# Side-chain preferences of a minibinder against an isochorismatase family protein

The binder covered a largely hydrophobic surface of an isochorismatase family protein from Actinomycetes, made up of an exposed β-strand and its flanking helices and loops.

Target sequence: MSGFQDTELDSVLRNLRADTLLFAGVNADQCVLATLMDAASLGYDVLMLQDAAATTSPAYCMDATVYNVRQCFGFTLTAADLQEAL

Starting binder, 92 residues: PHPIVIIFIVPPGEGADEVIELLKALLDDVDDGAPIRVLEGPDLTIIVILLPPPPPPDDDEDDEDRRKLRRSRRRIFRKIIDIAAKLPEELR

The two are predicted to dock like this:
Amino acid sequence: MSGFQDTELDSVLRNLRADTLLFAGVNADQCVLATLMDAASLGYDVLMLQDAAATTSPAYCMDATVYNVRQCFGFTLTAADLQEAL
Amino acid sequence: PHPIVIIFIVPPGEGADEVIELLKALLDDVDDGAPIRVLEGPDLTIIVILLPPPPPPDDDEDDEDRRKLRRSRRRIFRKIIDIAAKLPEELR
Repeated sequence: MSGFQDTELDSVLRNLRADTLLFAGVNADQCVLATLMDAASLGYDVLMLQDAAATTSPAYCMDATVYNVRQCFGFTLTAADLQEAL
Repeated sequence: PHPIVIIFIVPPGEGADEVIELLKALLDDVDDGAPIRVLEGPDLTIIVILLPPPPPPDDDEDDEDRRKLRRSRRRIFRKIIDIAAKLPEELR
């Protein structure tokens, strides 16, 4: 479920000296959220790319995921937000 | 500034291979040897994409190198968004 479990992800990120992580992929409410939560617990700044995170789950699952990210872990961004920041 | 990293998560298998090839093609277009790492987990694949660092905010908005970095980041983000939008349909 989490991308940190039984992988080299944390070691790779530390070697890259990364401190800000943008999460994307599928499913937003499952593997993506689980990995994002672990990253936050490990001390990374976490952002969900809301336009680049998708799910086959019902819409209320995406809504809950976005809520939890904003409430507990980090931030969400859209394509417009990325263009403004860049 | 610290590097910004995209963590793109997919289920393992044929869908992940296609995403990896598309991202490699994009990153080859942006920079020589732009790093992409593929990590295999027990039930997912993690694609780690290293973005060029953001340019510092200042008055030199017309600097060629900064403009090049902004275009590269925008292209990467657009492609990531396009791929993610298609993945739920591919997985059904």

Binder residues 5–9 paired with the target strand around L22 and A24. On one side, the binder's other strands and a loop covered the target's N-terminal region; on the other, its second helix lay across target A52, A79 and L82. All structures and binding outcomes here were computed by structure prediction, and none was measured experimentally. Each mutant carried swaps in the binder and was compared with the reference, the best design up to that point.

## 1. V5I+I7V

V5I+I7V left predicted binding about the same, so the starting design remained the reference. Binder I5 reached target L16 but lost a backbone hydrogen bond to target T20, while V7 preserved the strand pairing and added target L21. Both swaps retained the β-branched shape that suits strands.

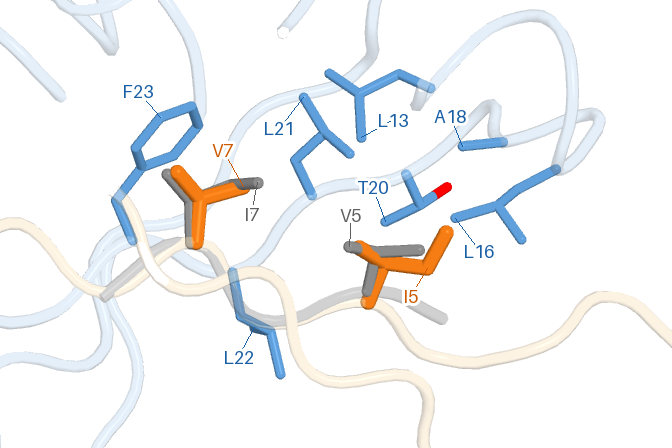
V5I+I7V near target L16, L21 and F23, with old side chains in gray, new ones in orange and target residues in blue. Throughout, dashed lines are the polar contacts of just the one model drawn; some don't hold up in repeat predictions, and the text doesn't count them.

## 2. I9K+R73Y+I80V

With I9K+R73Y+I80V, the design ranked far lower and was dropped. No reliable complex emerged, leaving no new contacts to inspect. Binder I9 had nestled against target C31, V32 and T35, where burying a charge would plausibly be costly, although the other swaps may have contributed.

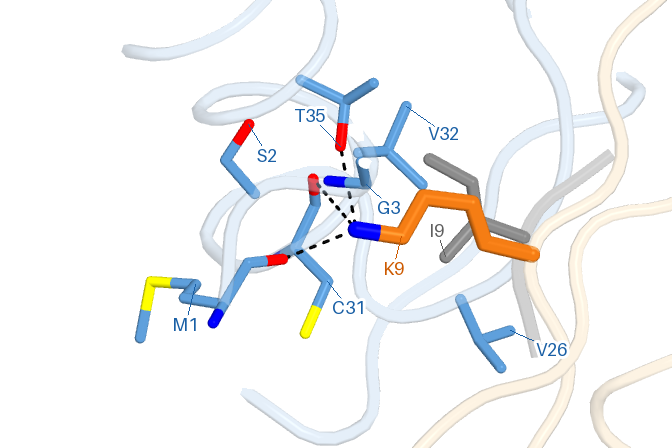
Binder I9K beside target C31, V32 and T35.

## 3. V5I+P88V+L91Y

V5I+P88V+L91Y improved the modelled interface and became the reference. In the binder's helix, V88 added target G25 and A52 while leaving T55, and Y91 stayed on target V26. I5 again lost the bond to target T20, and binder R74 gained hydrogen bonds to target Q83 and L86. Removing a helical proline may have helped, but no swap was isolated.

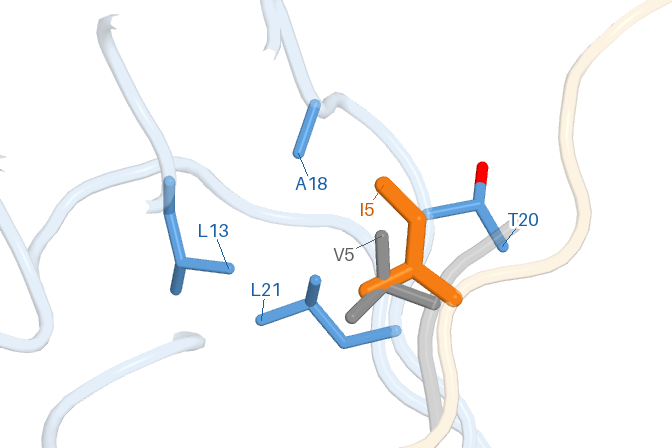
Binder V5I beside target A18, T20 and L21.

## 4. L39I+A85Q

L39I+A85Q was predicted to strengthen binding, and both swaps were carried forward. On the binder's second strand, I39 added target T7 to E8, L9 and V12. Whereas A85 had only grazed target D51, the longer, polar Q85 hydrogen-bonded to its backbone and rested on target A52. Either gain could have been responsible.

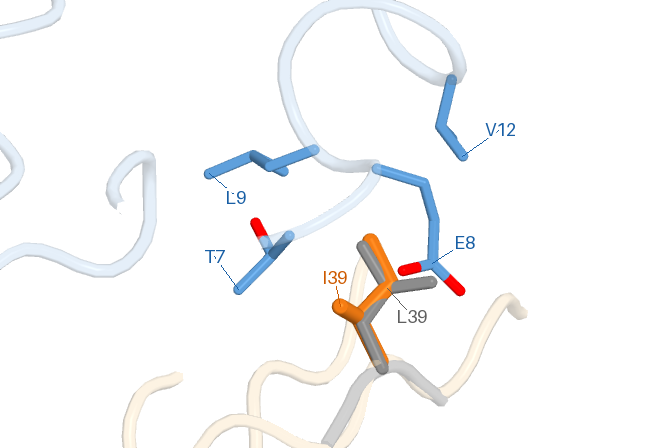
Binder L39I with target T7, E8, L9 and V12.

## 5. F77K+V88A

Predicted affinity decreased with F77K+V88A, which was discarded. Like the phenylalanine, binder K77 lay against target L82, Q83 and L86, and it added hydrogen bonds to their backbones. A88, however, lost nearly all of valine's packing around target V26 and A54. The new bonds apparently could not offset the reduced nonpolar cover.

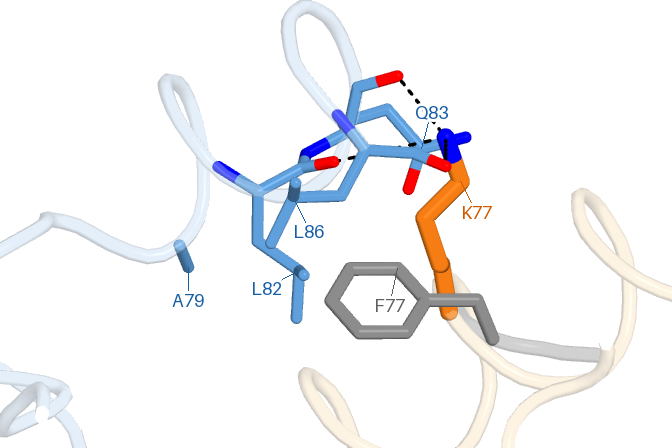
Binder F77K facing target L82, Q83 and L86.

## 6. I4L+R37H

I4L+R37H ranked level with the reference and was not adopted. Binder position 4, just before the first strand, shifted from target L86 to L22 and L82, exchanging one hydrophobic contact surface for another. H37 lay on target V12, as arginine had.

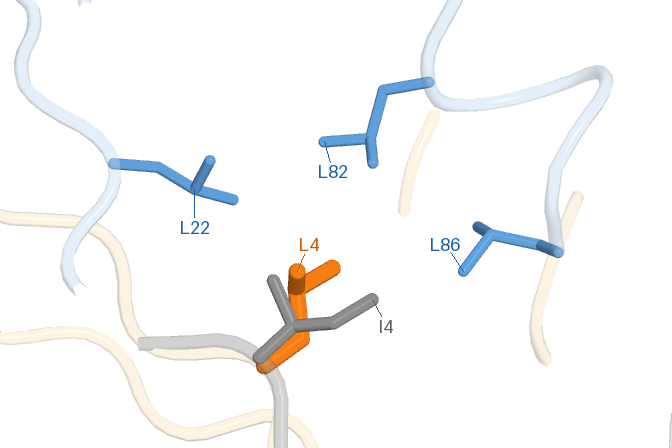
Binder I4L among target L22, L82 and L86.

## 7. I9Y+G41L+V88W

The modelled interface deteriorated sharply with I9Y+G41L+V88W, and the reference stood. Binder Y9 kept isoleucine's contacts and added a hydrogen bond to target T35, while L41 settled on target T7. However, binder W88 and F8 lost target G25, and I39 lost target T7 and V12. The bulkier side chains may have crowded their neighbours out of place.

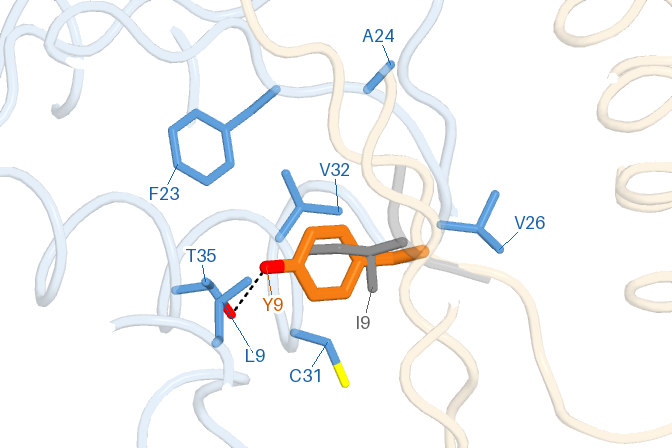
Binder I9Y against target C31, V32 and T35.

## 8. P3R+R37H+L44M+F77V

P3R+R37H+L44M+F77V ranked higher and replaced the reference. In a binder loop, M44 extended beyond target C31 to M1 and G3, and H37 added target L16. The smaller V77 gave up target Q83 but held L82 and L86, while binder I81 gained target L82. R3 made no stable contact. Methionine's flexible reach and a closer helix fit were plausible contributors, though inseparable here.

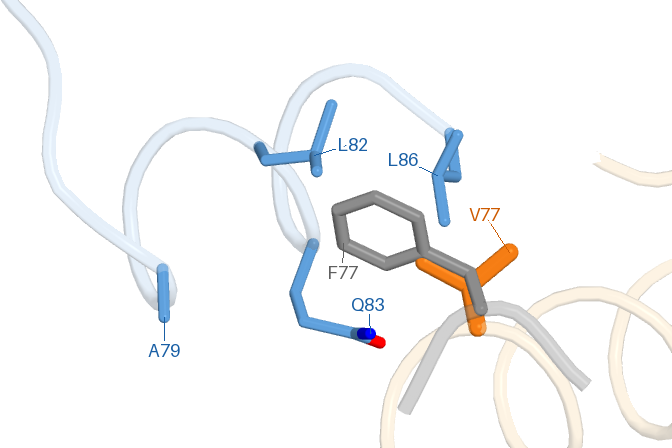
Binder F77V near target L82, Q83 and L86.

## 9. I4L+G41K

Predicted affinity hardly moved with I4L+G41K, so neither swap was kept. Binder L4 added target T20, and the loop residue K41 hydrogen-bonded to the backbone of target S2 and Q5. Losses may have cancelled these gains, as binder H37 left target L16 and I39 left target V12.

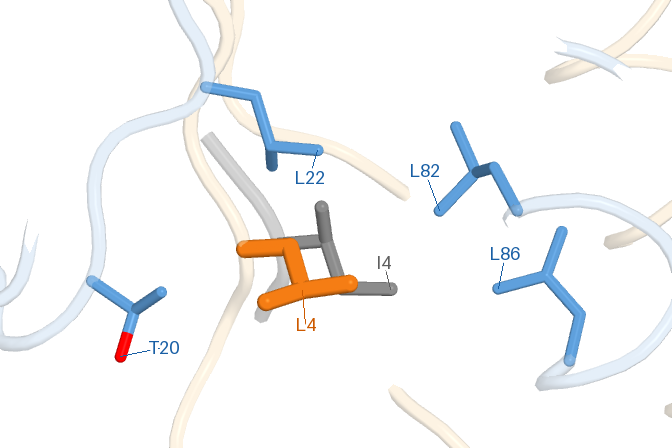
Binder I4L near target T20 and L22.

## 10. I46N+L50E+I81Q

Predicted binding was far weaker for I46N+L50E+I81Q, which was set aside. On the binder's third strand, N46 placed an amide against target L9, and E50 a charge against target L16. In the helix, Q81 abandoned target A79 and L82 to hydrogen-bond with D51. The added bonds probably compensated poorly for the lost hydrophobic character.

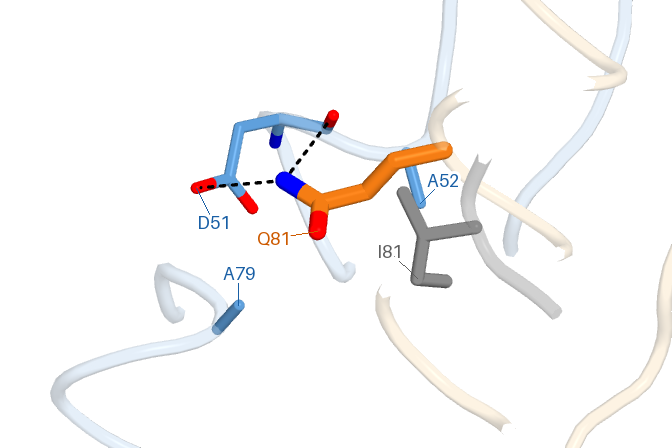
Binder I81Q with target D51, A52 and A79, the old binder superimposed on the new pose.

## 11. M44I+V77L

M44I+V77L was predicted to weaken binding and went no further. The shorter, branched binder I44 retained target C31 but lost M1 and G3. L77 regained target Q83, while binder I81 lost target L82. This reversed several contact changes from mutant 8, suggesting that shape mattered even among hydrophobic residues.

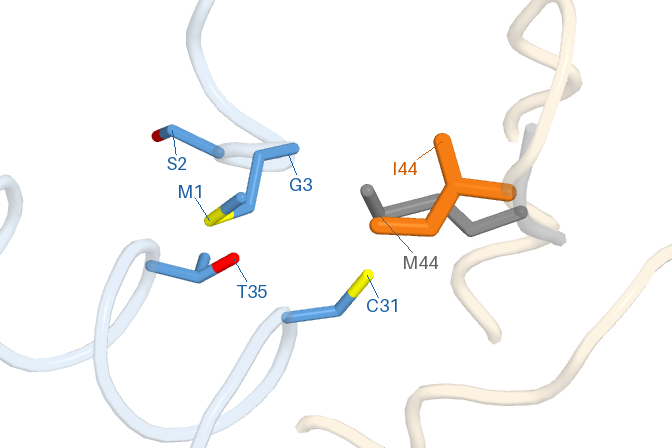
Binder M44I near target M1, G3 and C31.

## 12. G41K+I46V+L50N

G41K+I46V+L50N made no clear difference to predicted binding, and the reference was retained. Binder K41 again bonded to the backbone of target S2 and Q5, V46 lost target G3 but held L9, and N50 remained on target L16. Position 50 thus accommodated a neutral polar residue.

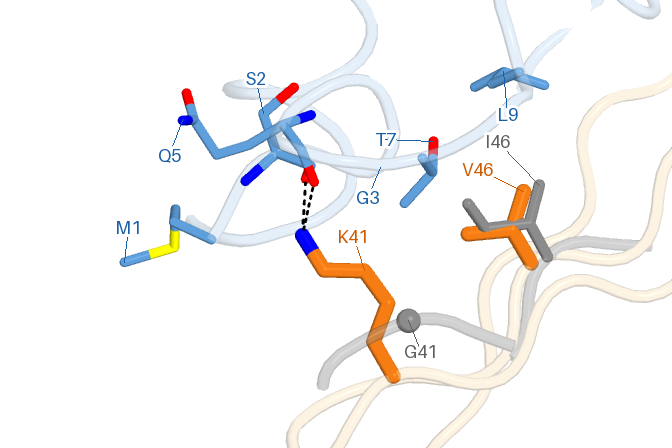
Binder G41K+I46V near target S2, G3, Q5 and L9.

## 13. I7V+L50N

The ranking was essentially unchanged by I7V+L50N, which was not taken up. Binder V7 reproduced isoleucine's packing on target L21 and F23 and its backbone bonds, and N50 still touched target L16. As in mutant 1, valine seemed sufficient at position 7.

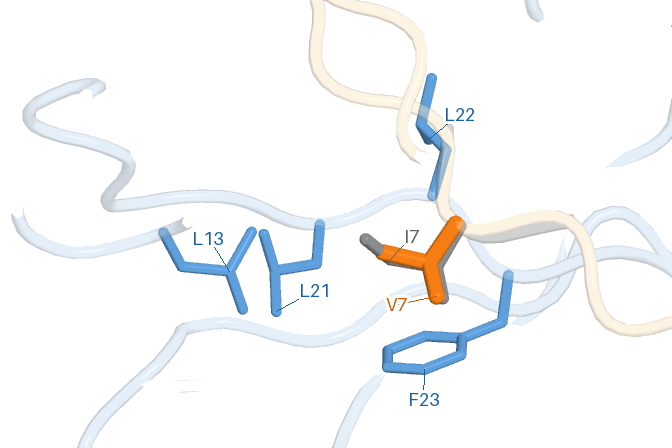
Binder I7V against target L21 and F23.

## 14. I39E+I46G+R74Y

I39E+I46G+R74Y ranked lower, leaving the reference in place. Binder E39 bonded to the backbone of target E8, itself acidic, but lost target T7 and V12. G46 no longer covered target G3 or L9, and Y74 lost arginine's hold on target L86. Every swap removed contacts, so none could be singled out.

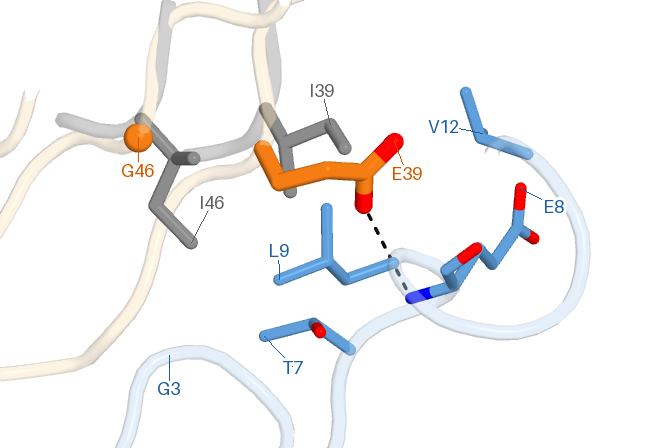
Binder I39E+I46G near target E8, L9 and V12.

## 15. I46V+D59T

For I46V+D59T, predicted affinity stayed about level, and the reference did not change. Binder V46 again kept target L9 and lost G3, while loop position 59 had no lasting target contact before or after. The G3 contact therefore appeared dispensable at position 46.

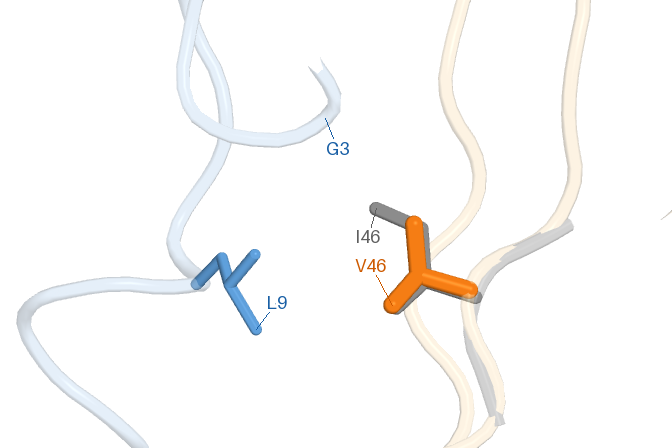
Binder I46V with target G3 and L9.

## 16. I9T+G41Y+M44Q+I81Y

I9T+G41Y+M44Q+I81Y greatly decreased predicted affinity and was rejected. Binder T9 maintained the strand pairing but lost its packing on target C31, V32 and T35. Q44 traded packing on target M1 and G3 for a hydrogen bond to M1, and Y81 exchanged target L82 for D51. Y41 gained contacts with target T7 and E8, which apparently could not make up for the lost packing.

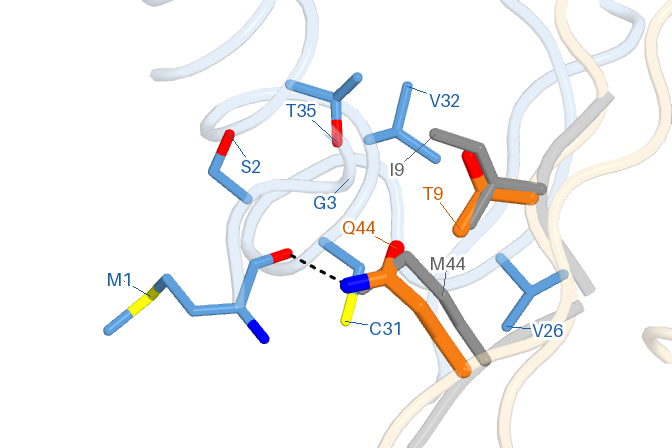
Binder I9T+M44Q near target M1, C31, V32 and T35.

## The best design and what the predictions favored

Mutant 8 was the best design overall. It carried P3R+V5I+R37H+L39I+L44M+F77V+A85Q+P88V+L91Y and ranked far higher than the start, with a confidently modelled interface.

Final binder: PHRIIIIFIVPPGEGADEVIELLKALLDDVDDGAPIHVIEGPDMTIIVILLPPPPPPDDDEDDEDRRKLRRSRRRIVRKIIDIAQKLVEEYR

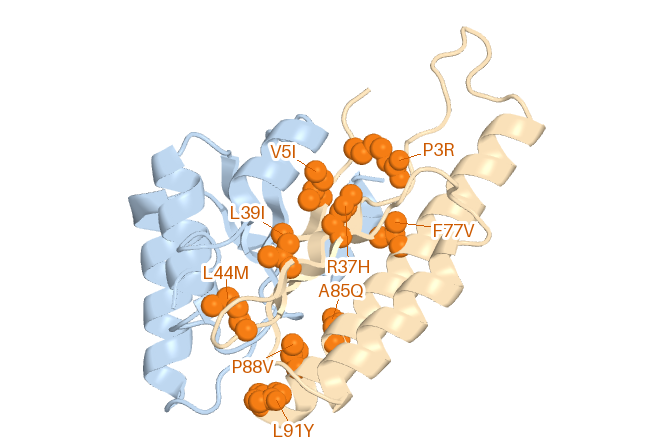
The final complex, with the target in pale blue, the binder in pale orange and side chains that differ from the start as orange spheres.

The predictions favored a β-branched hydrophobic strand at binder positions 5–9, paired with target L22, A24 and V26. Position 7 accepted isoleucine or valine. Position 9, facing target C31, V32 and T35, appeared to need isoleucine: every mutant with a charged, aromatic or small polar residue there ranked far lower, although each carried other swaps.

Over the target's N-terminal region, the preferred binder had isoleucine at 39, methionine at 44 and isoleucine or valine at 46. Along its helix, compact hydrophobic residues were favored, with V77 and I81 on target L82 and V88 near target V26 and A54. Q85 and R74 supplied hydrogen bonds to target D51 and L86, and Y91 lay on target V26. Binder positions 4, 41, 50 and 59 tolerated the swaps L, K, N and T, respectively, without predicted gain.

Overall, the predictions argued against adding bulk at binder positions 9 and 88, shrinking 46 to glycine or 88 to alanine, and giving up hydrophobic packing for extra hydrogen bonds.